The target is the immunity protein Imm1 from Bacillaceae, possibly a single domain of it. Its binding site is an acidic surface formed by a partly hydrophobic strand, a neighboring helix and nearby loops. All structures and binding effects here are computed, not measured, and may be mistaken.

Target sequence: MMKYSYKEFSPSLLAQIKEIEESLKEPIALLLKKYKSVFAEKNIDFGAGLEIEGENHFTPGYNSVVVIGITEEDDELLDLYMITIWKCERTWLGMPVSKNIPGCKITGELVEESVKEVLLELEEHIEEIWKED

Starting binder, a 91-residue helical minibinder: SRRRILRRIHSALAAQYILAKKGHKDEKIRRANIRILQRLLRRVRRSGDKGLDDVARRIEDVIEKIKDPNTSLDTLENALEALMDLVKAKQ

Modelled complex:
């Protein structure tokens, strides 16, 4: 993950984060459609999505994460896989904190991989799960 | 490659962190955590990368902590954080 201090929170960084998040939506939806039918052959439920918590990218508590979930019958979880895209948090003495206390700092972390590299990683992971199961 | 294996470890540990917080005492969630980490451990060992032997040992330790029903949530979180720090240090 590439780290950003609060002073580096700029309109160009915001545009970069939003572009990555937007660029992932359609390919993940296609990936979900493809692999949901593939795993259904084994009675396995496949889930994939871009999960977003928070409304403002530069407010602590915001995160966006690509999530893969693979569930067997009876809700038995076979796999859970998560790639963080952007995360904004408060830190105090280098540790995450939930409250705004004196001396805390606002920081962000952005995925270093390109959209193509993220999608390639997901497909490789999913194919490995398919082959092992 | 080492980079790809480390990415896989990171992604699995992020998931473990969420699962631990939501249900470290839940039988189905504990089985899932163990299964995911055992799969990850097999991948690390199959790589043949001796530079990851310490990561493999730490994964084994986390698996054993999850199997022990007396493991507190704090103990499990600390073990996962230490493993994440080790993975980060190798990147």
């Amino acid at each position: 993950m590439m780290k950003y201090s609060y002073k580096e929170f700029s309109p160009s960084l915001l545009a970069q984060i939003k572009e990555i998040e937007e660029s992932l939506k359609e390919p993940i939806a296609l990936l979900l459609k493809k692999y949901k039918s593939v795993f259904a052959e084994k009675n396995i439920d496949f889930g994939a999505g871009l999960e977003i918590e928070g409304e403002n990218h530069f407010t602590p508590g915001y995160n966006s994460v690509v999530v893969i979930g693979i569930t067997e019958e009876d809700d038995e979880l076979l796999d859970l896989y998560m790639i963080t895209i952007w995360k904004c948090e408060r830190t105090w003495l280098g540790m995450p904190v939930s409250k705004n206390i004196p001396g805390c700092k606002i920081t962000g972390e952005l995925v270093e991989e390109s959209v193509k590299e993220v999608l390639l990683e997901l497909e490789e992971h999913i194919e490995e799960i398919w082959k092992e199961d | 490659s080492r980079r790809r294996i480390l990415r896989r470890i990171h992604s699995a540990l992020a998931a473990q962190y969420i699962l631990a917080k939501k249900g470290h005492k839940d039988e189905k969630i504990r089985r899932a955590n163990i299964r995911i980490l055992q799969r990850l451990l097999r991948r690390v060992r199959r790589s043949g990368d001796k530079g990851l032997d310490d990561v493999a040992r730490r994964i084994e330790d986390v698996i054993e902590k999850i199997k022990d029903p007396n493991t507190s949530l704090d103990t499990l979180e600390n073990a996962l954080e230490a493993l994440m720090d080790l993975v980060k240090a190798k990147q």

Each mutant is built on the template, the best binder so far, and compared with it. Mutations are always in the binder.

For A to W at position 14 with R to Y at position 39, the model expects binding to fall sharply. No reliable pose emerges. In the template, binder A14 grazes target M82, while R39, on the second helix, forms salt bridges with target D79 and E132, hydrogen bonds to the L78 backbone and rests on I129. Tyrosine cannot replace that charge, though tryptophan's bulk may also matter.

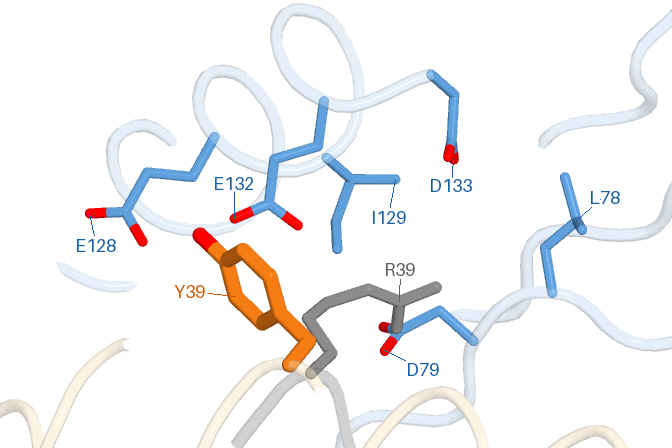
R to Y at position 39, laid onto the template's pose near target L78, D79, I129 and E132, with the old side chain gray, the new one orange and target residues blue. Here and below, any dashes link polar atoms that lie close in one sampled model; a bond that most other predictions lack is treated as absent in the text.

R to L at position 31 with I to R at position 36 leaves the predicted hold on the target much looser. L31 gives up the salt bridge to target E76. R36 keeps isoleucine's contact with target D79 and adds a hydrogen bond to the L78 backbone, but the binder shifts, losing hydrophobic contacts with target L77, L80 and M82. The new polar contacts apparently do not compensate.

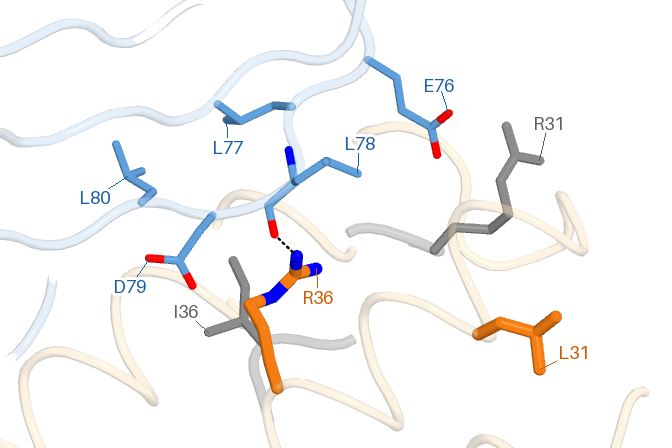
I to R at position 36 and R to L at position 31, beside target E76 through L80.

In simulations, the mutant with A to M at position 15 and R to V at position 39 is predicted to bind far less favorably. Its placement is uncertain. Methionine may crowd the spot where binder A15 meets target L80 and M82, and valine has neither the reach nor the charge of R39.

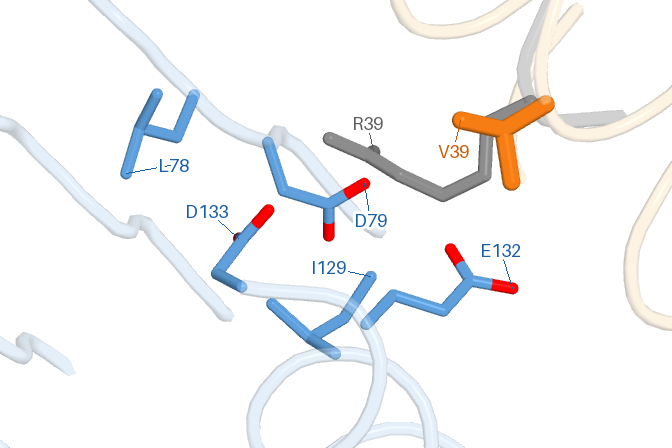
R to V at position 39, laid onto the template's pose near target L78, D79, I129 and E132.

I to V at position 5 with R to M at position 8 is predicted to be beneficial, and this becomes the template. Position 5 makes no lasting target contact. R8 lay against target Y81 and H125 and paired with E128, whereas M8 only brushes Y81 and E121. Elsewhere, binder A12 gains target Y81, R42 pairs with target E132, and R43 trades target E128 for a hydrogen bond to H125. Any benefit may come from this rearrangement.

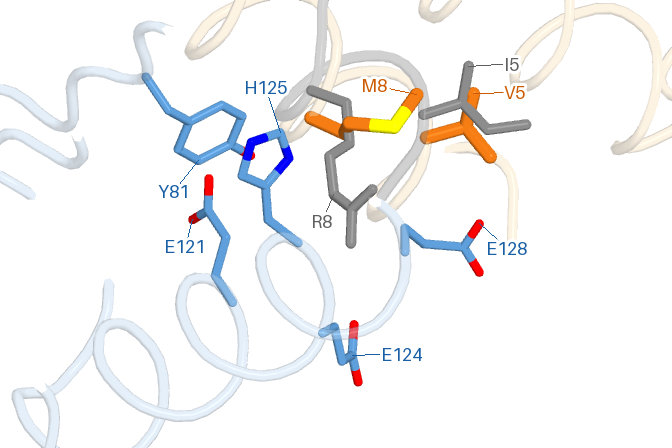
R to M at position 8 and I to V at position 5, with target Y81, E121, H125 and E128.

For S to M at position 11 with R to H at position 39, the model expects a steep drop in binding. It cannot settle on a pose. Binder S11 sat against target Y81 and hydrogen bonded to E121, a role methionine seems ill suited to. Histidine, short and mostly neutral, is unlikely to span target D79 and E132.

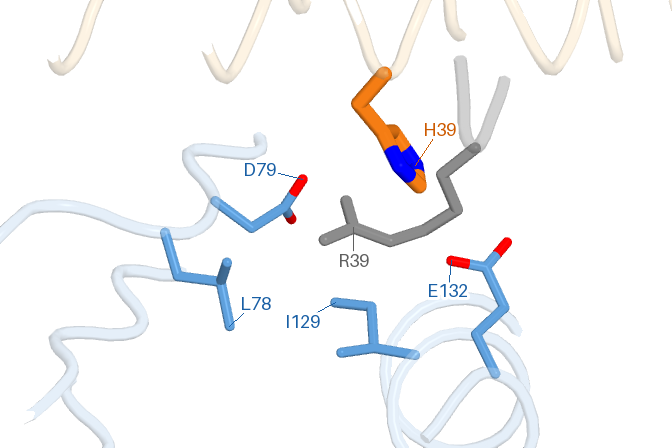
R to H at position 39, near target L78, D79, I129 and E132.

A to G at position 14 with R to L at position 43 loosens the predicted hold. G14, like alanine, hardly reaches target M82. L43 loses arginine's contacts with target H125 and E128, while binder M8 moves against H125. Those losses could be the cost, as could glycine's tendency to destabilize a helix.

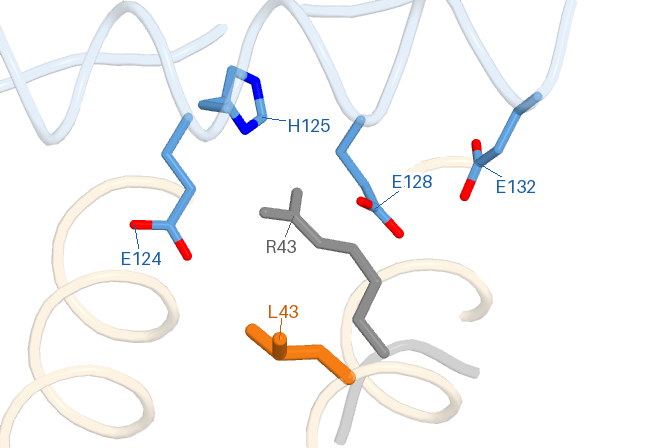
R to L at position 43, with target E124, H125, E128 and E132.

In simulations, the mutant with N to Q at position 33, R to L at position 43 and G to A at position 51 is expected to bind more favorably. It is the new template. None of the three new residues holds a target contact, but binder M8 now lies against target E124 and H125. R43 is therefore dispensable here, which casts suspicion on G14 in the previous mutant without isolating it.

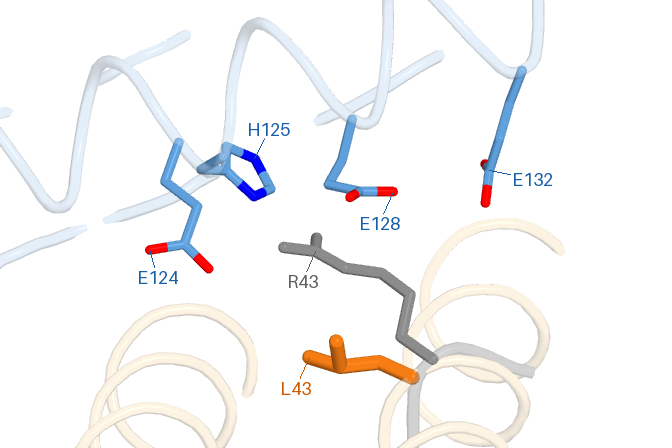
R to L at position 43, shown with target E124, H125, E128 and E132.

R to Y at position 4, R to N at position 7 and H to F at position 10 are together predicted to be highly detrimental. Y4 swaps a salt bridge with target E124 for a hydrogen bond and packing. N7 keeps just a hydrogen bond to target E113, where arginine paired with both E113 and E121. F10 loses a faint contact with target M1. Binder R3 also releases target E113, so the first helix probably suffers from lost charge pairing.

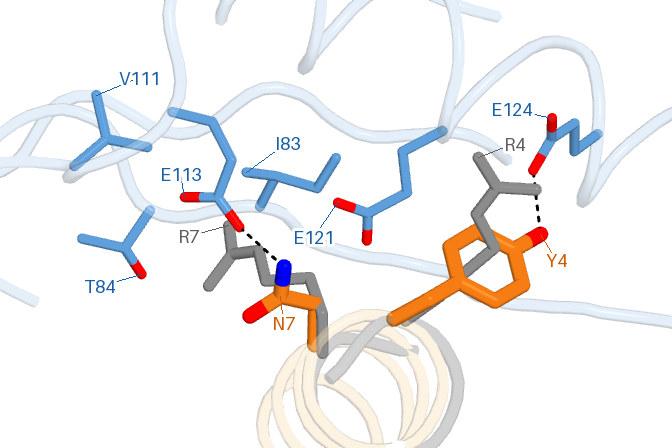
R to N at position 7 and R to Y at position 4, near target I83, E113, E121 and E124.

For R to Y at position 4 with S to L at position 11, the model expects binding to fall a long way. No dependable pose results. Tyrosine again removes the charge facing target E124. Leucine may be too large where serine lay close to target Y81, the M82 backbone and E121.

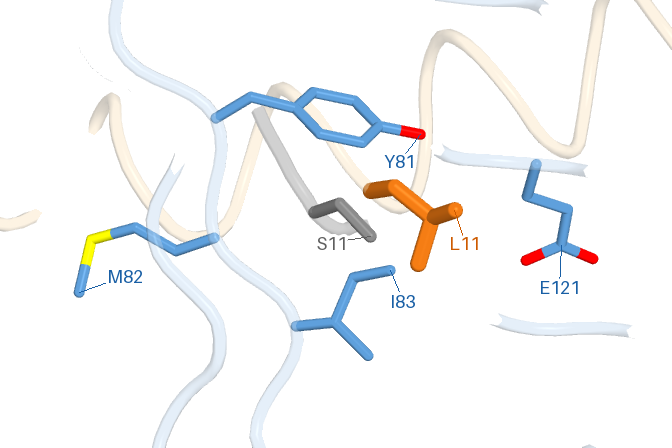
S to L at position 11, beside target Y81, M82, I83 and E121.

S to A at position 11 with A to D at position 15 leaves the computed hold far weaker. The pose is again unresolved. A11 lacks the hydroxyl that reached target E121, and D15 would put a negative charge against hydrophobic L80 and M82 on an already acidic target. Either could be responsible.

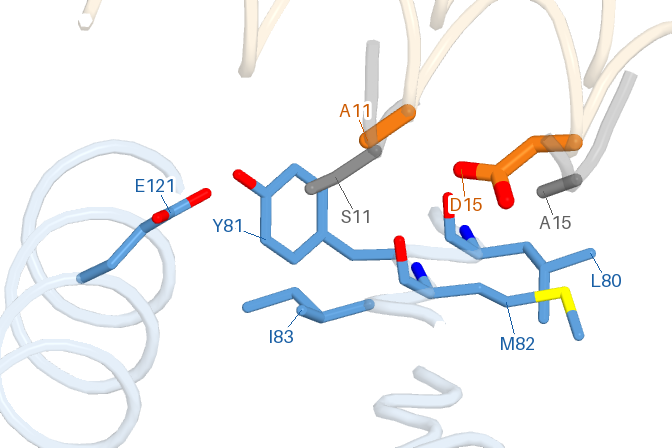
A to D at position 15 and S to A at position 11, with target L80, Y81, M82 and E121.

In simulations, the mutant with H to Q at position 10 and L to V at position 19 is predicted to bind less favorably. Q10 drops the marginal contact with target M1. The shorter V19 scarcely reaches target L77 and L80, which leucine covered, and binder R31 loses its salt bridge to target E76. Thinner hydrophobic packing is a plausible cause.

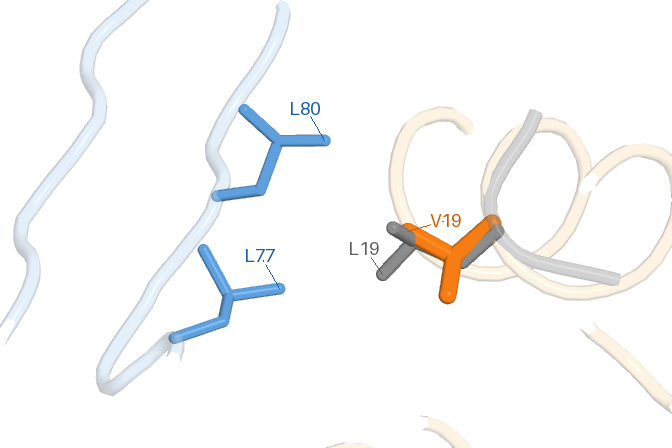
L to V at position 19, facing target L77 and L80.

M to R at position 8, A to Q at position 12 and R to K at position 31 are together predicted to be about neutral, so the template stays. R8 regains the salt bridge to target E128, and Q12 adds hydrogen bonds to target D79 and the L80 backbone. However, K31 and binder R35 both let go of target E76. Gains and losses may cancel.

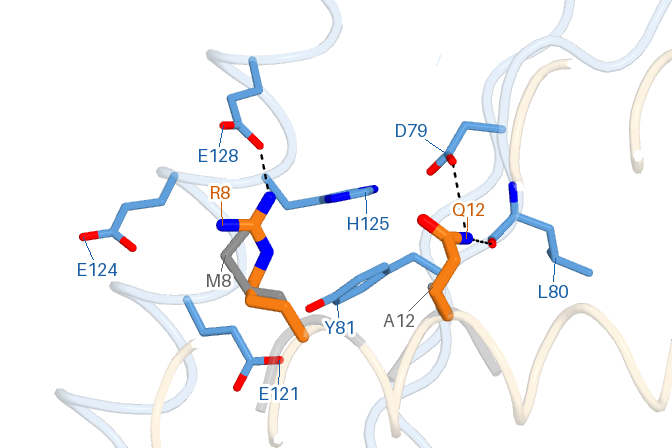
M to R at position 8 and A to Q at position 12, near target D79, L80, Y81, H125 and E128.

For D to E at position 26 with I to A at position 66, the model expects binding to rise. Both mutations are carried forward. Neither position, on the second and third helices, has a stable target contact before or after. Binder R3 gains a salt bridge to target E112, and R4 leaves target E124 to lie on Y81. The effect appears indirect, and the contacts do not reveal its cause.

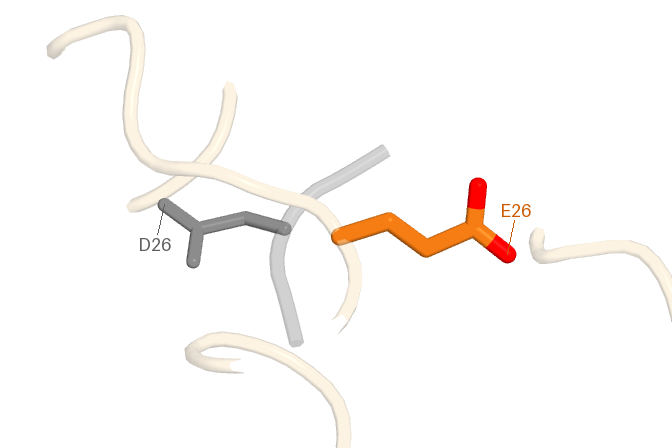
D to E at position 26, with no target residue close enough to draw.

R to K at position 7 with H to S at position 24 leaves the modelled hold much looser. R7 lay across target Y81, I83 and E121 and paired with E113 and E121, but K7 merely touches E113. In the binder's loop, S24 loses histidine's contact with target D75. The pose shifts, and binder R3 loses target E112 and E113. Charge alone may not suffice at position 7, where arginine's broad tip can engage two carboxylates.

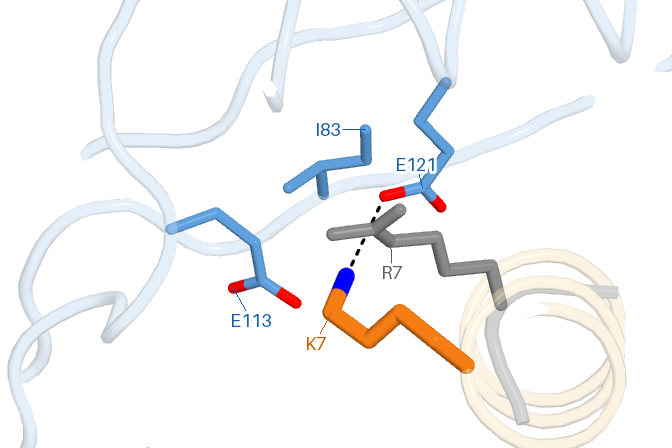
R to K at position 7, with the old binder laid onto the new pose near target I83, E113 and E121.

In simulations, the mutant with R to E at position 4 and R to K at position 31 is expected to bind far less favorably. E4 still touches target Y81 but loses arginine's hydrogen bond to H125 and salt bridge to E128. K31 keeps the pairing with target E76, so charge reversal beside the acidic target helix is the likelier cause.

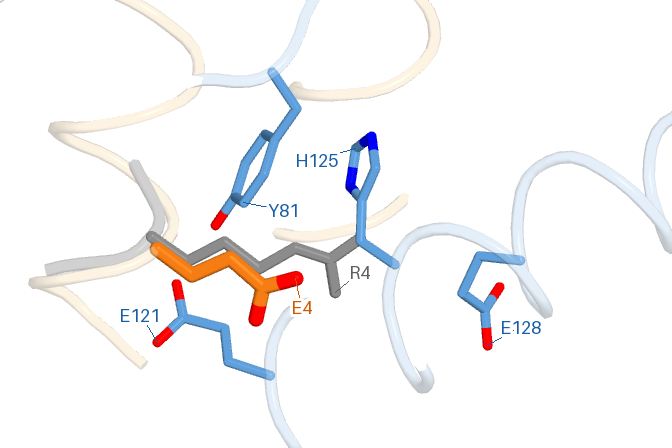
R to E at position 4, with target Y81, E121, H125 and E128.

A to L at position 32 with R to I at position 39 is predicted to be detrimental. L32 adds target D79 to alanine's contact with L77. I39 retains only target I129, giving up both salt bridges and the backbone hydrogen bond. The extra packing seems too little to repay that.

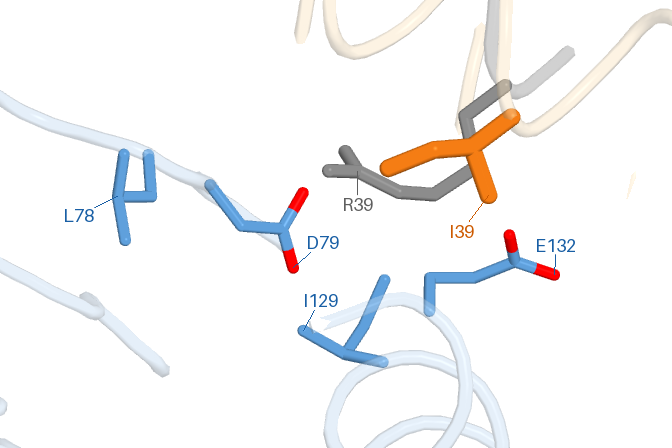
R to I at position 39, near target L78, D79, I129 and E132.

The best design is the template carrying V5, M8, E26, Q33, L43, A51 and A66. It has a confidently modelled interface and is predicted to bind far better than the starting binder.

Final sequence: SRRRVLRMIHSALAAQYILAKKGHKEEKIRRAQIRILQRLLRLVRRSGDKALDDVARRIEDVIEKAKDPNTSLDTLENALEALMDLVKAKQ

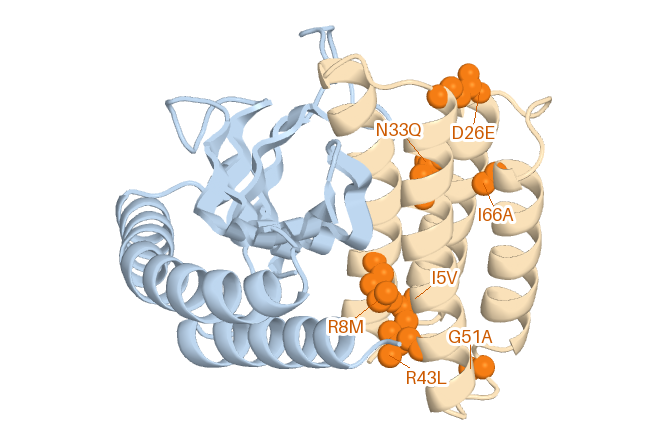
The final complex, with the target pale blue, the binder pale orange and side chains that differ from the start as orange spheres.

The predictions favor a binder that meets this target's acidic residues with arginines. On the first helix, R3 pairs with target E112 and E113, R4 with E128, and R7 with E113 and E121. On the second, R31 and R35 pair with target E76, R39 with D79 and E132, and R42 with E132. Every mutant replacing R4, R7 or R39 fares worse, although each carries other mutations too. Not every arginine is needed, since methionine serves at position 8, against target Y81 and H125, and leucine is tolerated at 43.

Along the target strand, the predictions favor a close fit: a small, polar serine at binder position 11, alanines at 14 and 15, and leucine at 19 to reach target L77. They argue against bulk at 11, 14 or 15, a shorter side chain at 19, lysine at 7, and negative charge at 4 or 15.